The target was an integral membrane protein from Eurotiomycetidae, possibly just one domain of it.

Target sequence: MASEHMAPRTLMRIAPLVTSTCSLWYSFDQDFLMGVFLHPDRLDQRDKLLPSSSRSFFSSGFVRVVGLLGLTLLSGGYNAFVDKPSRESLYWYTTGTLLAASHLIFVPFAAPNVQTIIEDRSQGVPTTGLDSWLFVHRVRTWAVDLAAWTCFVIGTCCPVIPTAC

Starting minibinder: DKEKKELIKYFRELIRIKIKKYKKYEKVGKLLEDLDDSDDDNDDDVKEFLKAYKKAVKNVNKDFKKTFKLFFKIAIAIIKIVEELKK

Co-folded model of the target and the binder:
Amino acid sequence: MASEHMAPRTLMRIAPLVTSTCSLWYSFDQDFLMGVFLHPDRLDQRDKLLPSSSRSFFSSGFVRVVGLLGLTLLSGGYNAFVDKPSRESLYWYTTGTLLAASHLIFVPFAAPNVQTIIEDRSQGVPTTGLDSWLFVHRVRTWAVDLAAWTCFVIGTCCPVIPTAC
Amino acid sequence: DKEKKELIKYFRELIRIKIKKYKKYEKVGKLLEDLDDSDDDNDDDVKEFLKAYKKAVKNVNKDFKKTFKLFFKIAIAIIKIVEELKK
Repeated sequence: MASEHMAPRTLMRIAPLVTSTCSLWYSFDQDFLMGVFLHPDRLDQRDKLLPSSSRSFFSSGFVRVVGLLGLTLLSGGYNAFVDKPSRESLYWYTTGTLLAASHLIFVPFAAPNVQTIIEDRSQGVPTTGLDSWLFVHRVRTWAVDLAAWTCFVIGTCCPVIPTAC
Repeated sequence: DKEKKELIKYFRELIRIKIKKYKKYEKVGKLLEDLDDSDDDNDDDVKEFLKAYKKAVKNVNKDFKKTFKLFFKIAIAIIKIVEELKK
């Protein structure tokens, strides 16, 4: 029994949808991992443990965030500029790629909060940086990452469900 | 039929991955709560918590490749089902 192969073009059409889905999936994991320190029953220990824990979290997360964003931009850009789909899908791939790129706007707002948490700049109250970081993270997830993902859903679906466009 | 059963299987596996992660977050949270309930901060207990947190972070990273493959398989299965319905 021979396995079926998807056409390379079809695989490239779905690639930004898959990578942006993984980005959203990871964004929710980040929310849970850092959210453990904001639970009311853990207030007394969080200031002591947060800098060391966050170093582990942020150091391993950097590669994943940059990697997934890069794959989304490359695959989305390929569909927008190189092997273009129909006019309707092209709009959504282009818009989704631009929205994904706007993730970089949030870096200056998130980076100081990471430094506050890791370096304990608030004299033993690193939870101030954590609250600010989570706010920026949630705004970015819901305003940018979800919007880009929705664009890639619509763009991918146009050729399969033409009446949806 | 076959493609629909595979799709259900992929979604079940995604849910199992997420539930497994949640249980690890809960265990980390309980270790932090146990430290908070103690009047004495113990270096060994602090090191135990930090090991558990690093392990939870590692498990999130470990499941990335599996999660990526599952979402890709789901997208392919959906396309195949829709193409079959057009016939």

All structures and binding outcomes here are predictions from modeled interfaces, not measurements.

The first mutant paired V46E with F64L and was predicted to be advantageous. On the binder's second helix, Glu46 kept valine's contact with target Leu49 and added a salt bridge to target Lys48. Leu64 still lay against the target's Arg64 and Leu68 but also reached its Tyr26, which gained a hydrogen bond from binder Asn61. Charge pairing, a better fit or both may have helped. This became the best design so far.

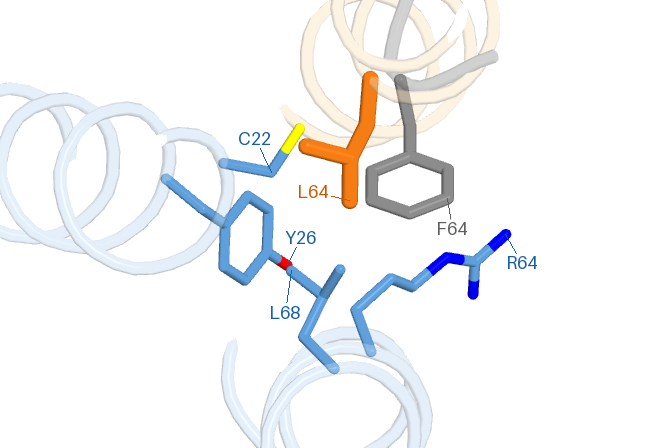
F64L beside target Cys22, Tyr26, Arg64 and Leu68, with the old side chain gray, the new one orange and target residues blue. The close-ups each come from a single predicted structure, whose polar contacts are dashed; the text follows the consensus of the predictions, so the two can differ.

With Y25F, L32F, F68W and K80L, predicted affinity held steady. On the first helix, Phe32 spread across more of the target, including Phe37 and Leu49. However, Phe25 could not keep tyrosine's hydrogen bond to target Asp29, Trp68 lost target Val18 and Thr19, and Leu80 lost target Met6. Gains and losses may have canceled, and the swaps were dropped.

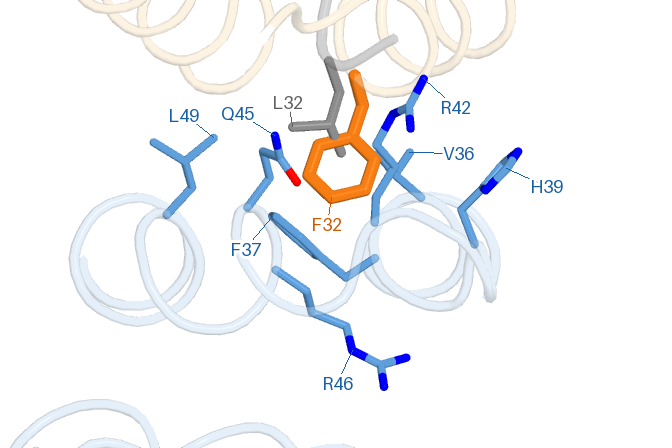
L32F among target Val36, Phe37, His39, Arg42, Gln45, Arg46 and Leu49.

V57M and V60I, in the middle of the second helix, were predicted to be tolerated. Met57 stayed on target Phe57 while trading target Leu33 for Ser56, and Ile60 touched the same residues as valine. Extra hydrophobic bulk seemed to add little here, and neither swap was kept.

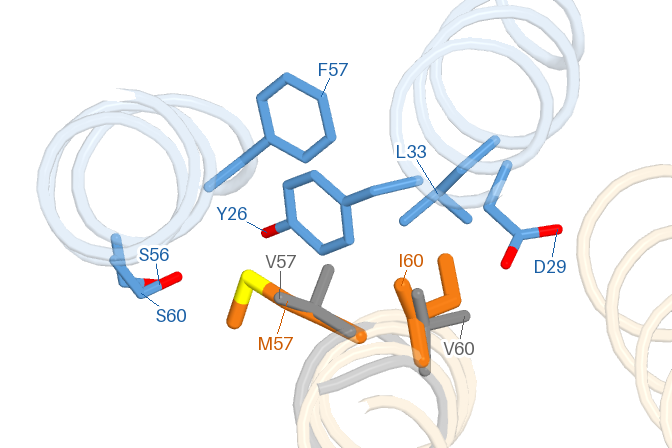
V57M and V60I near target Tyr26, Asp29, Leu33, Ser56, Phe57 and Ser60.

G29Q left predicted affinity about the same. The binder's glycine had only grazed target Val36 and Arg42, whereas glutamine rested against Val36. The first helix evidently had room for a side chain here, but glycine stayed.

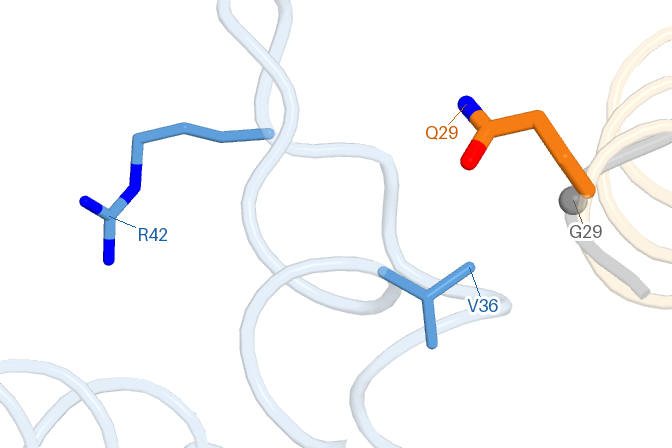
G29Q beside target Val36 and Arg42.

The V82P mutant was expected to be a weaker binder. Proline, near the end of the second helix, still touched target Val160, but binder Lys86 lost its hydrogen bond to that residue's backbone. Proline lacks the amide hydrogen a helix relies on, so it may have distorted this end. Valine was retained.

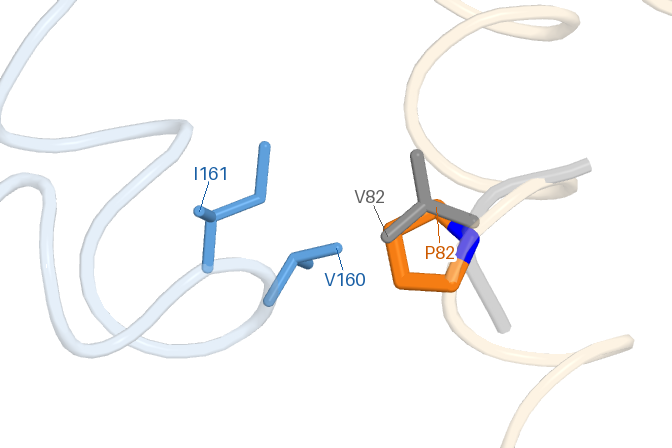
V82P next to target Val160 and Ile161.

Y25E, L32K, Y53F and A56S came next, and predicted affinity fell sharply. No reliable bound arrangement emerged, so only the old contacts offered clues. Two swaps put charges where binder side chains had covered target Phe32, Leu33 and Val36, and burying a charge is costly. Y53F also removed the hydroxyl that bonded to the backbone of target Leu33, while Ala56 had made little contact. No single swap could be blamed, and all were discarded.

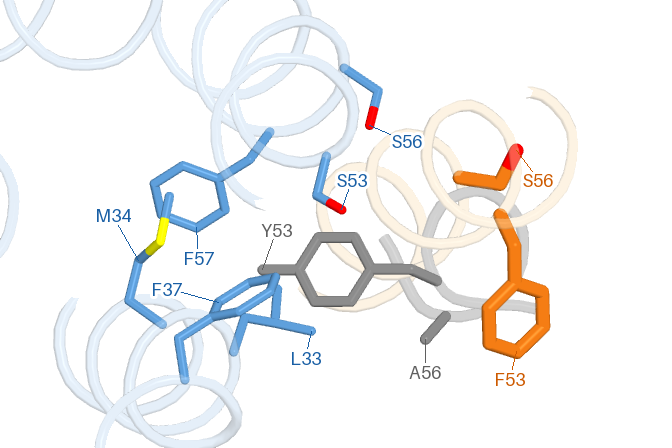
Y53F and A56S laid onto the earlier design's pose, near target Leu33, Met34, Phe37, Ser53, Ser56 and Phe57.

On its own, L32M was predicted to be neutral. Methionine kept leucine's contact with target Val36 and exchanged target Arg42 for Phe37 and Arg46. This site seemed to accept several hydrophobic shapes, and leucine remained.

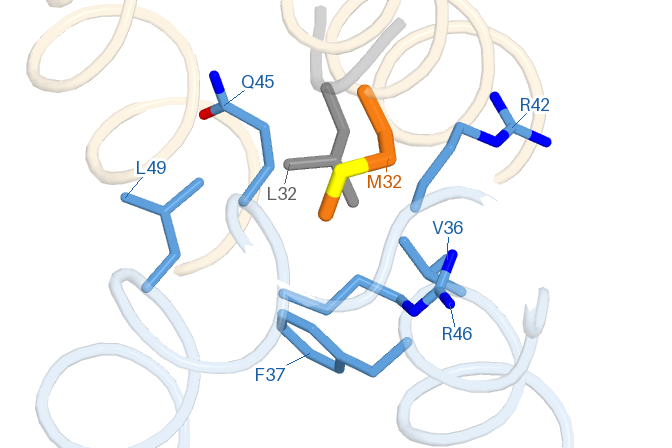
L32M among target Val36, Phe37, Arg42, Gln45, Arg46 and Leu49.

A mutant carrying V28W, G29Y, V57F and F72I was expected to be a much weaker binder. Trp28 stayed on target Val36, Tyr29 bonded to target His39, and Phe57 added target Ser56 and Ser60. Yet Ile72 lost phenylalanine's hold on the target's Leu11, Ile14, Ala15 and Val18, and binder Tyr53 lost its hydrogen bond. Three new rings may have crowded the interface despite the added contacts. The set was rejected.

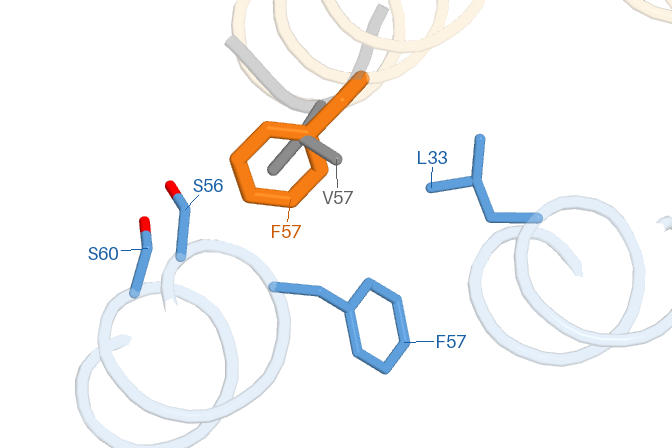
V57F against target Leu33, Ser56, Phe57 and Ser60.

The combination of E33Y, Y53L, T67S and F71Q was predicted to be damaging. Tyr33 gave up a salt bridge to target Arg42. Leu53 kept only target Ser53, losing Leu33, Phe37 and the backbone hydrogen bond. Both Ser67 and Gln71 let go of target Trp25. Uncovering these hydrophobic surfaces was a plausible cause, and nothing was carried forward.

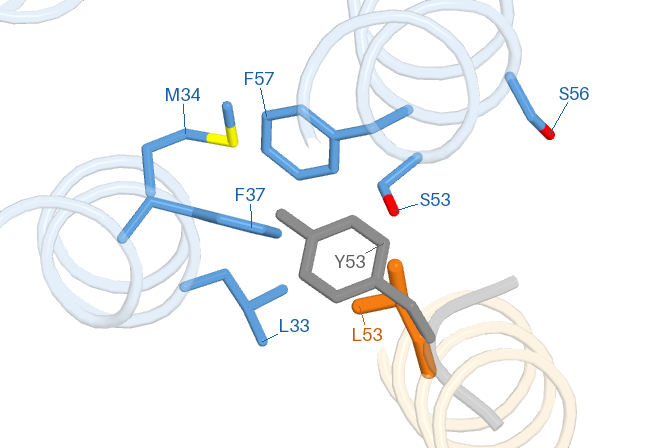
Y53L near target Leu33, Met34, Phe37, Ser53, Ser56 and Phe57.

When L14M, F49Y, L50Q and F72T were combined, predicted affinity fell. Met14 sat more closely on target Trp25, and Tyr49 added a hydrogen bond to target Ser53. But Gln50 drew back from target Leu49, Thr72 only brushed target Ile14 and Val18, and binder Glu46 lost its salt bridge. Polar replacements for hydrophobic side chains probably cost more than the new contacts returned, and the mutant was set aside.

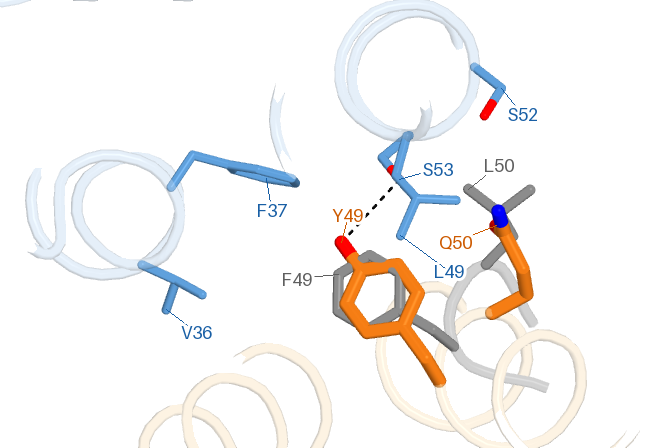
F49Y and L50Q beside target Val36, Phe37, Leu49, Ser52 and Ser53.

E33K with E46D was predicted to be tolerated. The shorter Asp46 preserved the salt bridge to target Lys48, while the charge reversal at binder position 33 broke the one to target Arg42. That second pairing therefore looked dispensable. Both glutamates stayed.

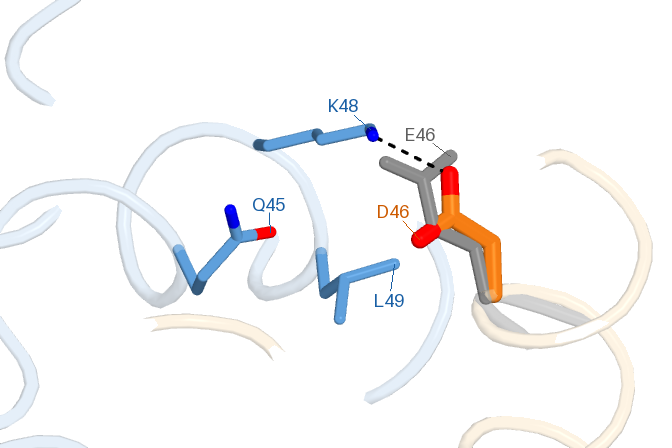
E46D near target Gln45, Lys48 and Leu49.

Predicted affinity barely moved with Y22V. The first-helix tyrosine had leaned on target Phe32, and the shorter valine made no lasting contact. The ring apparently contributed little in this design, though it was left in place.

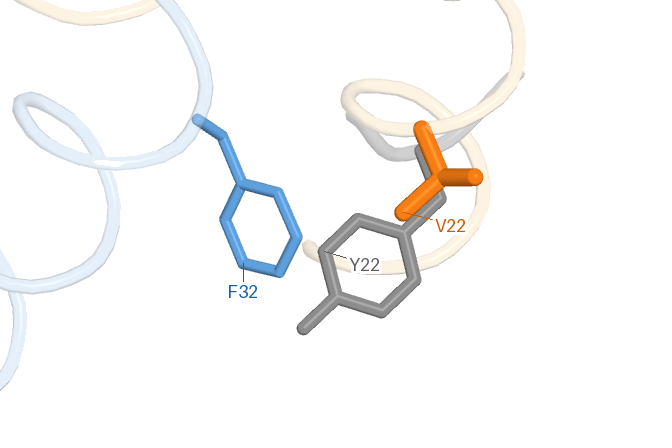
Y22V beside target Phe32.

The single swap T67V was predicted to be advantageous. Both side chains lay against target Trp25 from the second helix, so no new partner explained the gain. Valine has nearly threonine's shape, with a methyl in place of the hydroxyl, which likely suited the largely nonpolar tryptophan ring. This mutant became the best design so far.

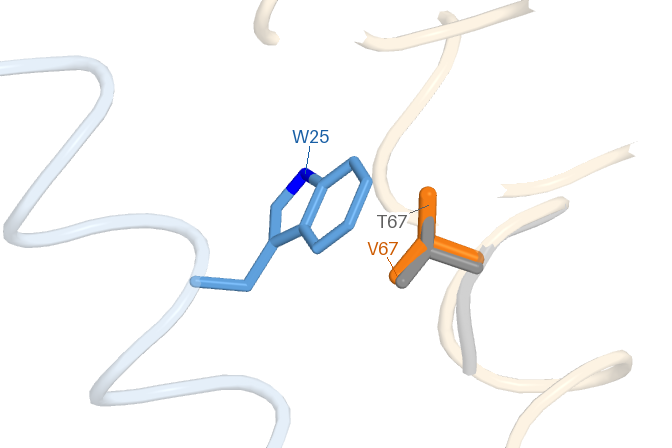
T67V against target Trp25.

D36S made no clear difference to predicted affinity. At the end of the first helix, aspartate had touched target Leu43, while serine only skimmed the target's Asp41, Arg42, Asp44 and Gln45. The position seemed peripheral, and the swap was not adopted here.

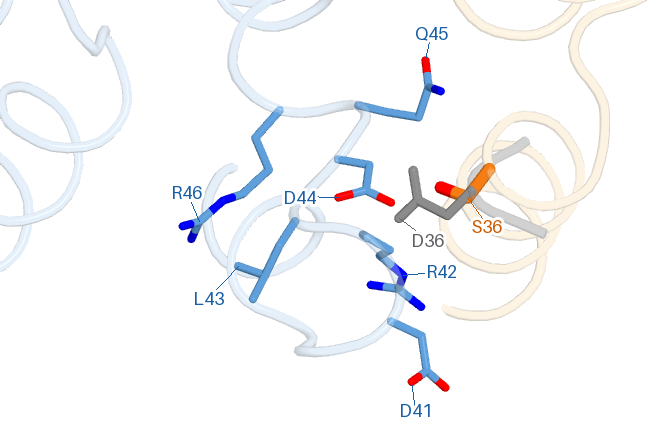
D36S beside the target stretch from Asp41 to Arg46.

Together, K18L, L35D, E46W and Y53I were predicted to be severely damaging. The complex could not be modeled with confidence, leaving the cause uncertain. The swaps removed the binder side chains that formed salt bridges to target Asp29 and Lys48, placed a charge near target Leu49, and took away the tyrosine that covered target Leu33 and Phe37. None was kept.

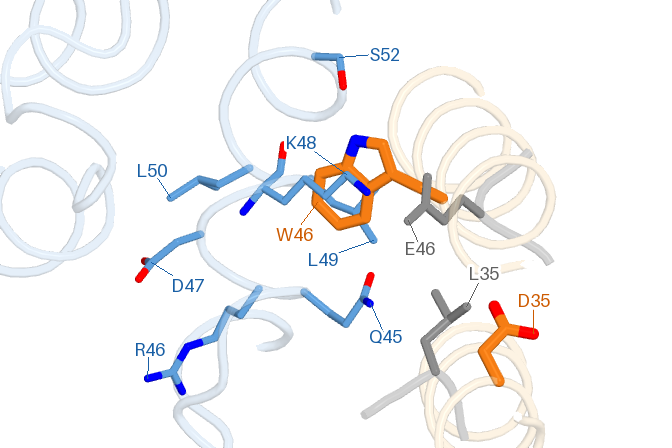
E46W and L35D laid onto the earlier design's pose, near target Gln45, Arg46, Asp47, Lys48, Leu49, Leu50 and Ser52.

For K18R, Y25A, D36S and K65A, predicted affinity was essentially unchanged. Arg18 preserved lysine's contact with target Trp25 and its salt bridge to target Asp29, and it also reached target Phe32. That may have offset Ala25 withdrawing from the target's Phe32 and Leu33. Ser36 made only glancing contacts, and binder position 65 had no steady partner before or after. The best design so far stood.

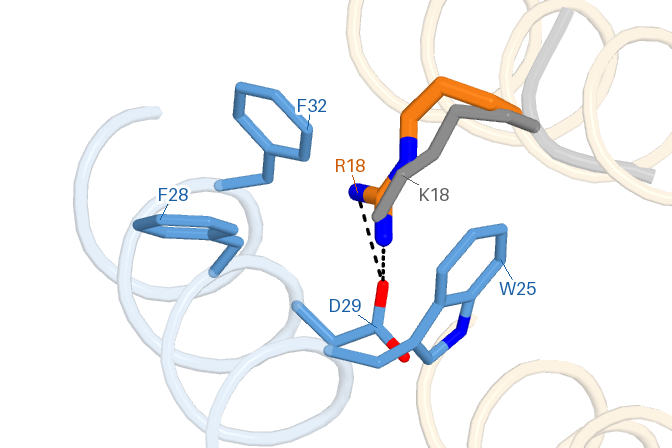
K18R among target Trp25, Phe28, Asp29 and Phe32.

The mutant with Y25I, D36S, F72L and I79L was expected to be a stronger binder. Ile25 covered target Phe32 and Leu33 as tyrosine had, while neighboring binder Tyr22 gained hydrogen bonds to target Asp29 and the backbone of Phe28. Leu72 kept target Val18 but lost Ile14 and Ala15, and Ser36 and Leu79 touched the target only lightly. The smaller isoleucine may have let Tyr22 settle in, though no swap could be credited alone. All four were kept.

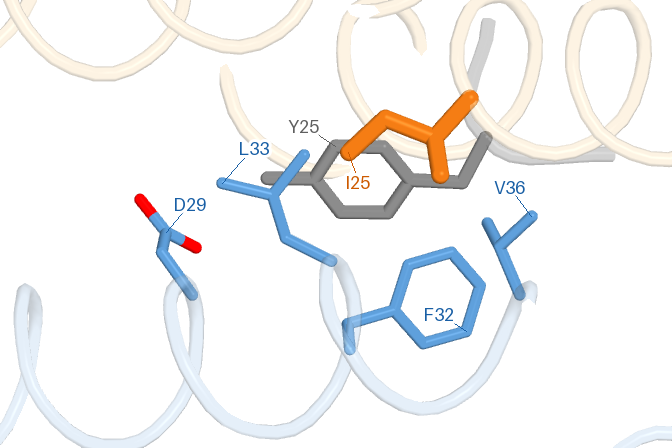
Y25I near target Asp29, Phe32, Leu33 and Val36.

That mutant was the best overall. It carried Y25I, D36S, V46E, F64L, T67V, F72L and I79L, had a confidently modeled interface, and was expected to be a much stronger binder than the starting design.

Final sequence: DKEKKELIKYFRELIRIKIKKYKKIEKVGKLLEDLSDSDDDNDDDEKEFLKAYKKAVKNVNKDLKKVFKLFLKIAIAILKIVEELKK

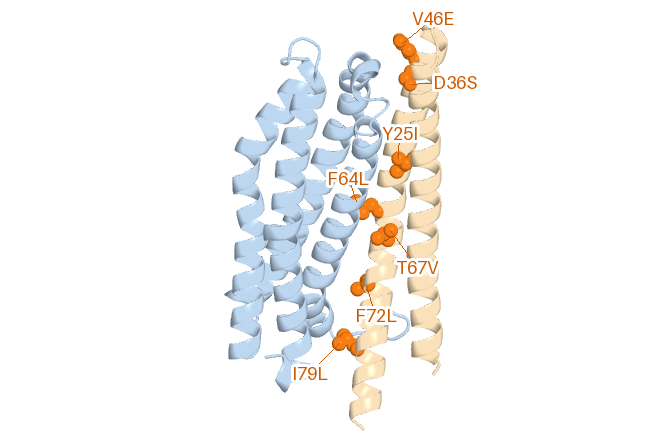
The whole final complex, with the target pale blue, the binder pale orange and side chains that differ from the start as orange spheres.

For this target, the predictions favored a closely fitted hydrophobic face. Target Trp25 was surrounded by the binder's Leu14, Lys18, Val67 and Phe71, and the nonpolar valine at 67 was the only gain traced to a single swap. The binder's Ile25, Leu32, Phe49, Tyr53 and Val57 covered the target's Phe32, Leu33, Phe37 and Phe57, while its Leu64, Phe68 and Leu72 extended the face over target Tyr26, Leu68, Cys22 and Val18. Every mutant that replaced binder Tyr53 had lower predicted affinity, although each carried other swaps too.

Among the polar contacts, the predictions favored keeping positive side chains at binder positions 18 and 21 facing target Asp29, an acid at 46 facing target Lys48, and hydrogen-bonding groups at 22 and 61. Binder positions 33 and 36 were forgiving. The changes to avoid were proline at 82 and, on the less certain evidence of combined swaps, charged or polar residues on the hydrophobic face and several large rings added at once.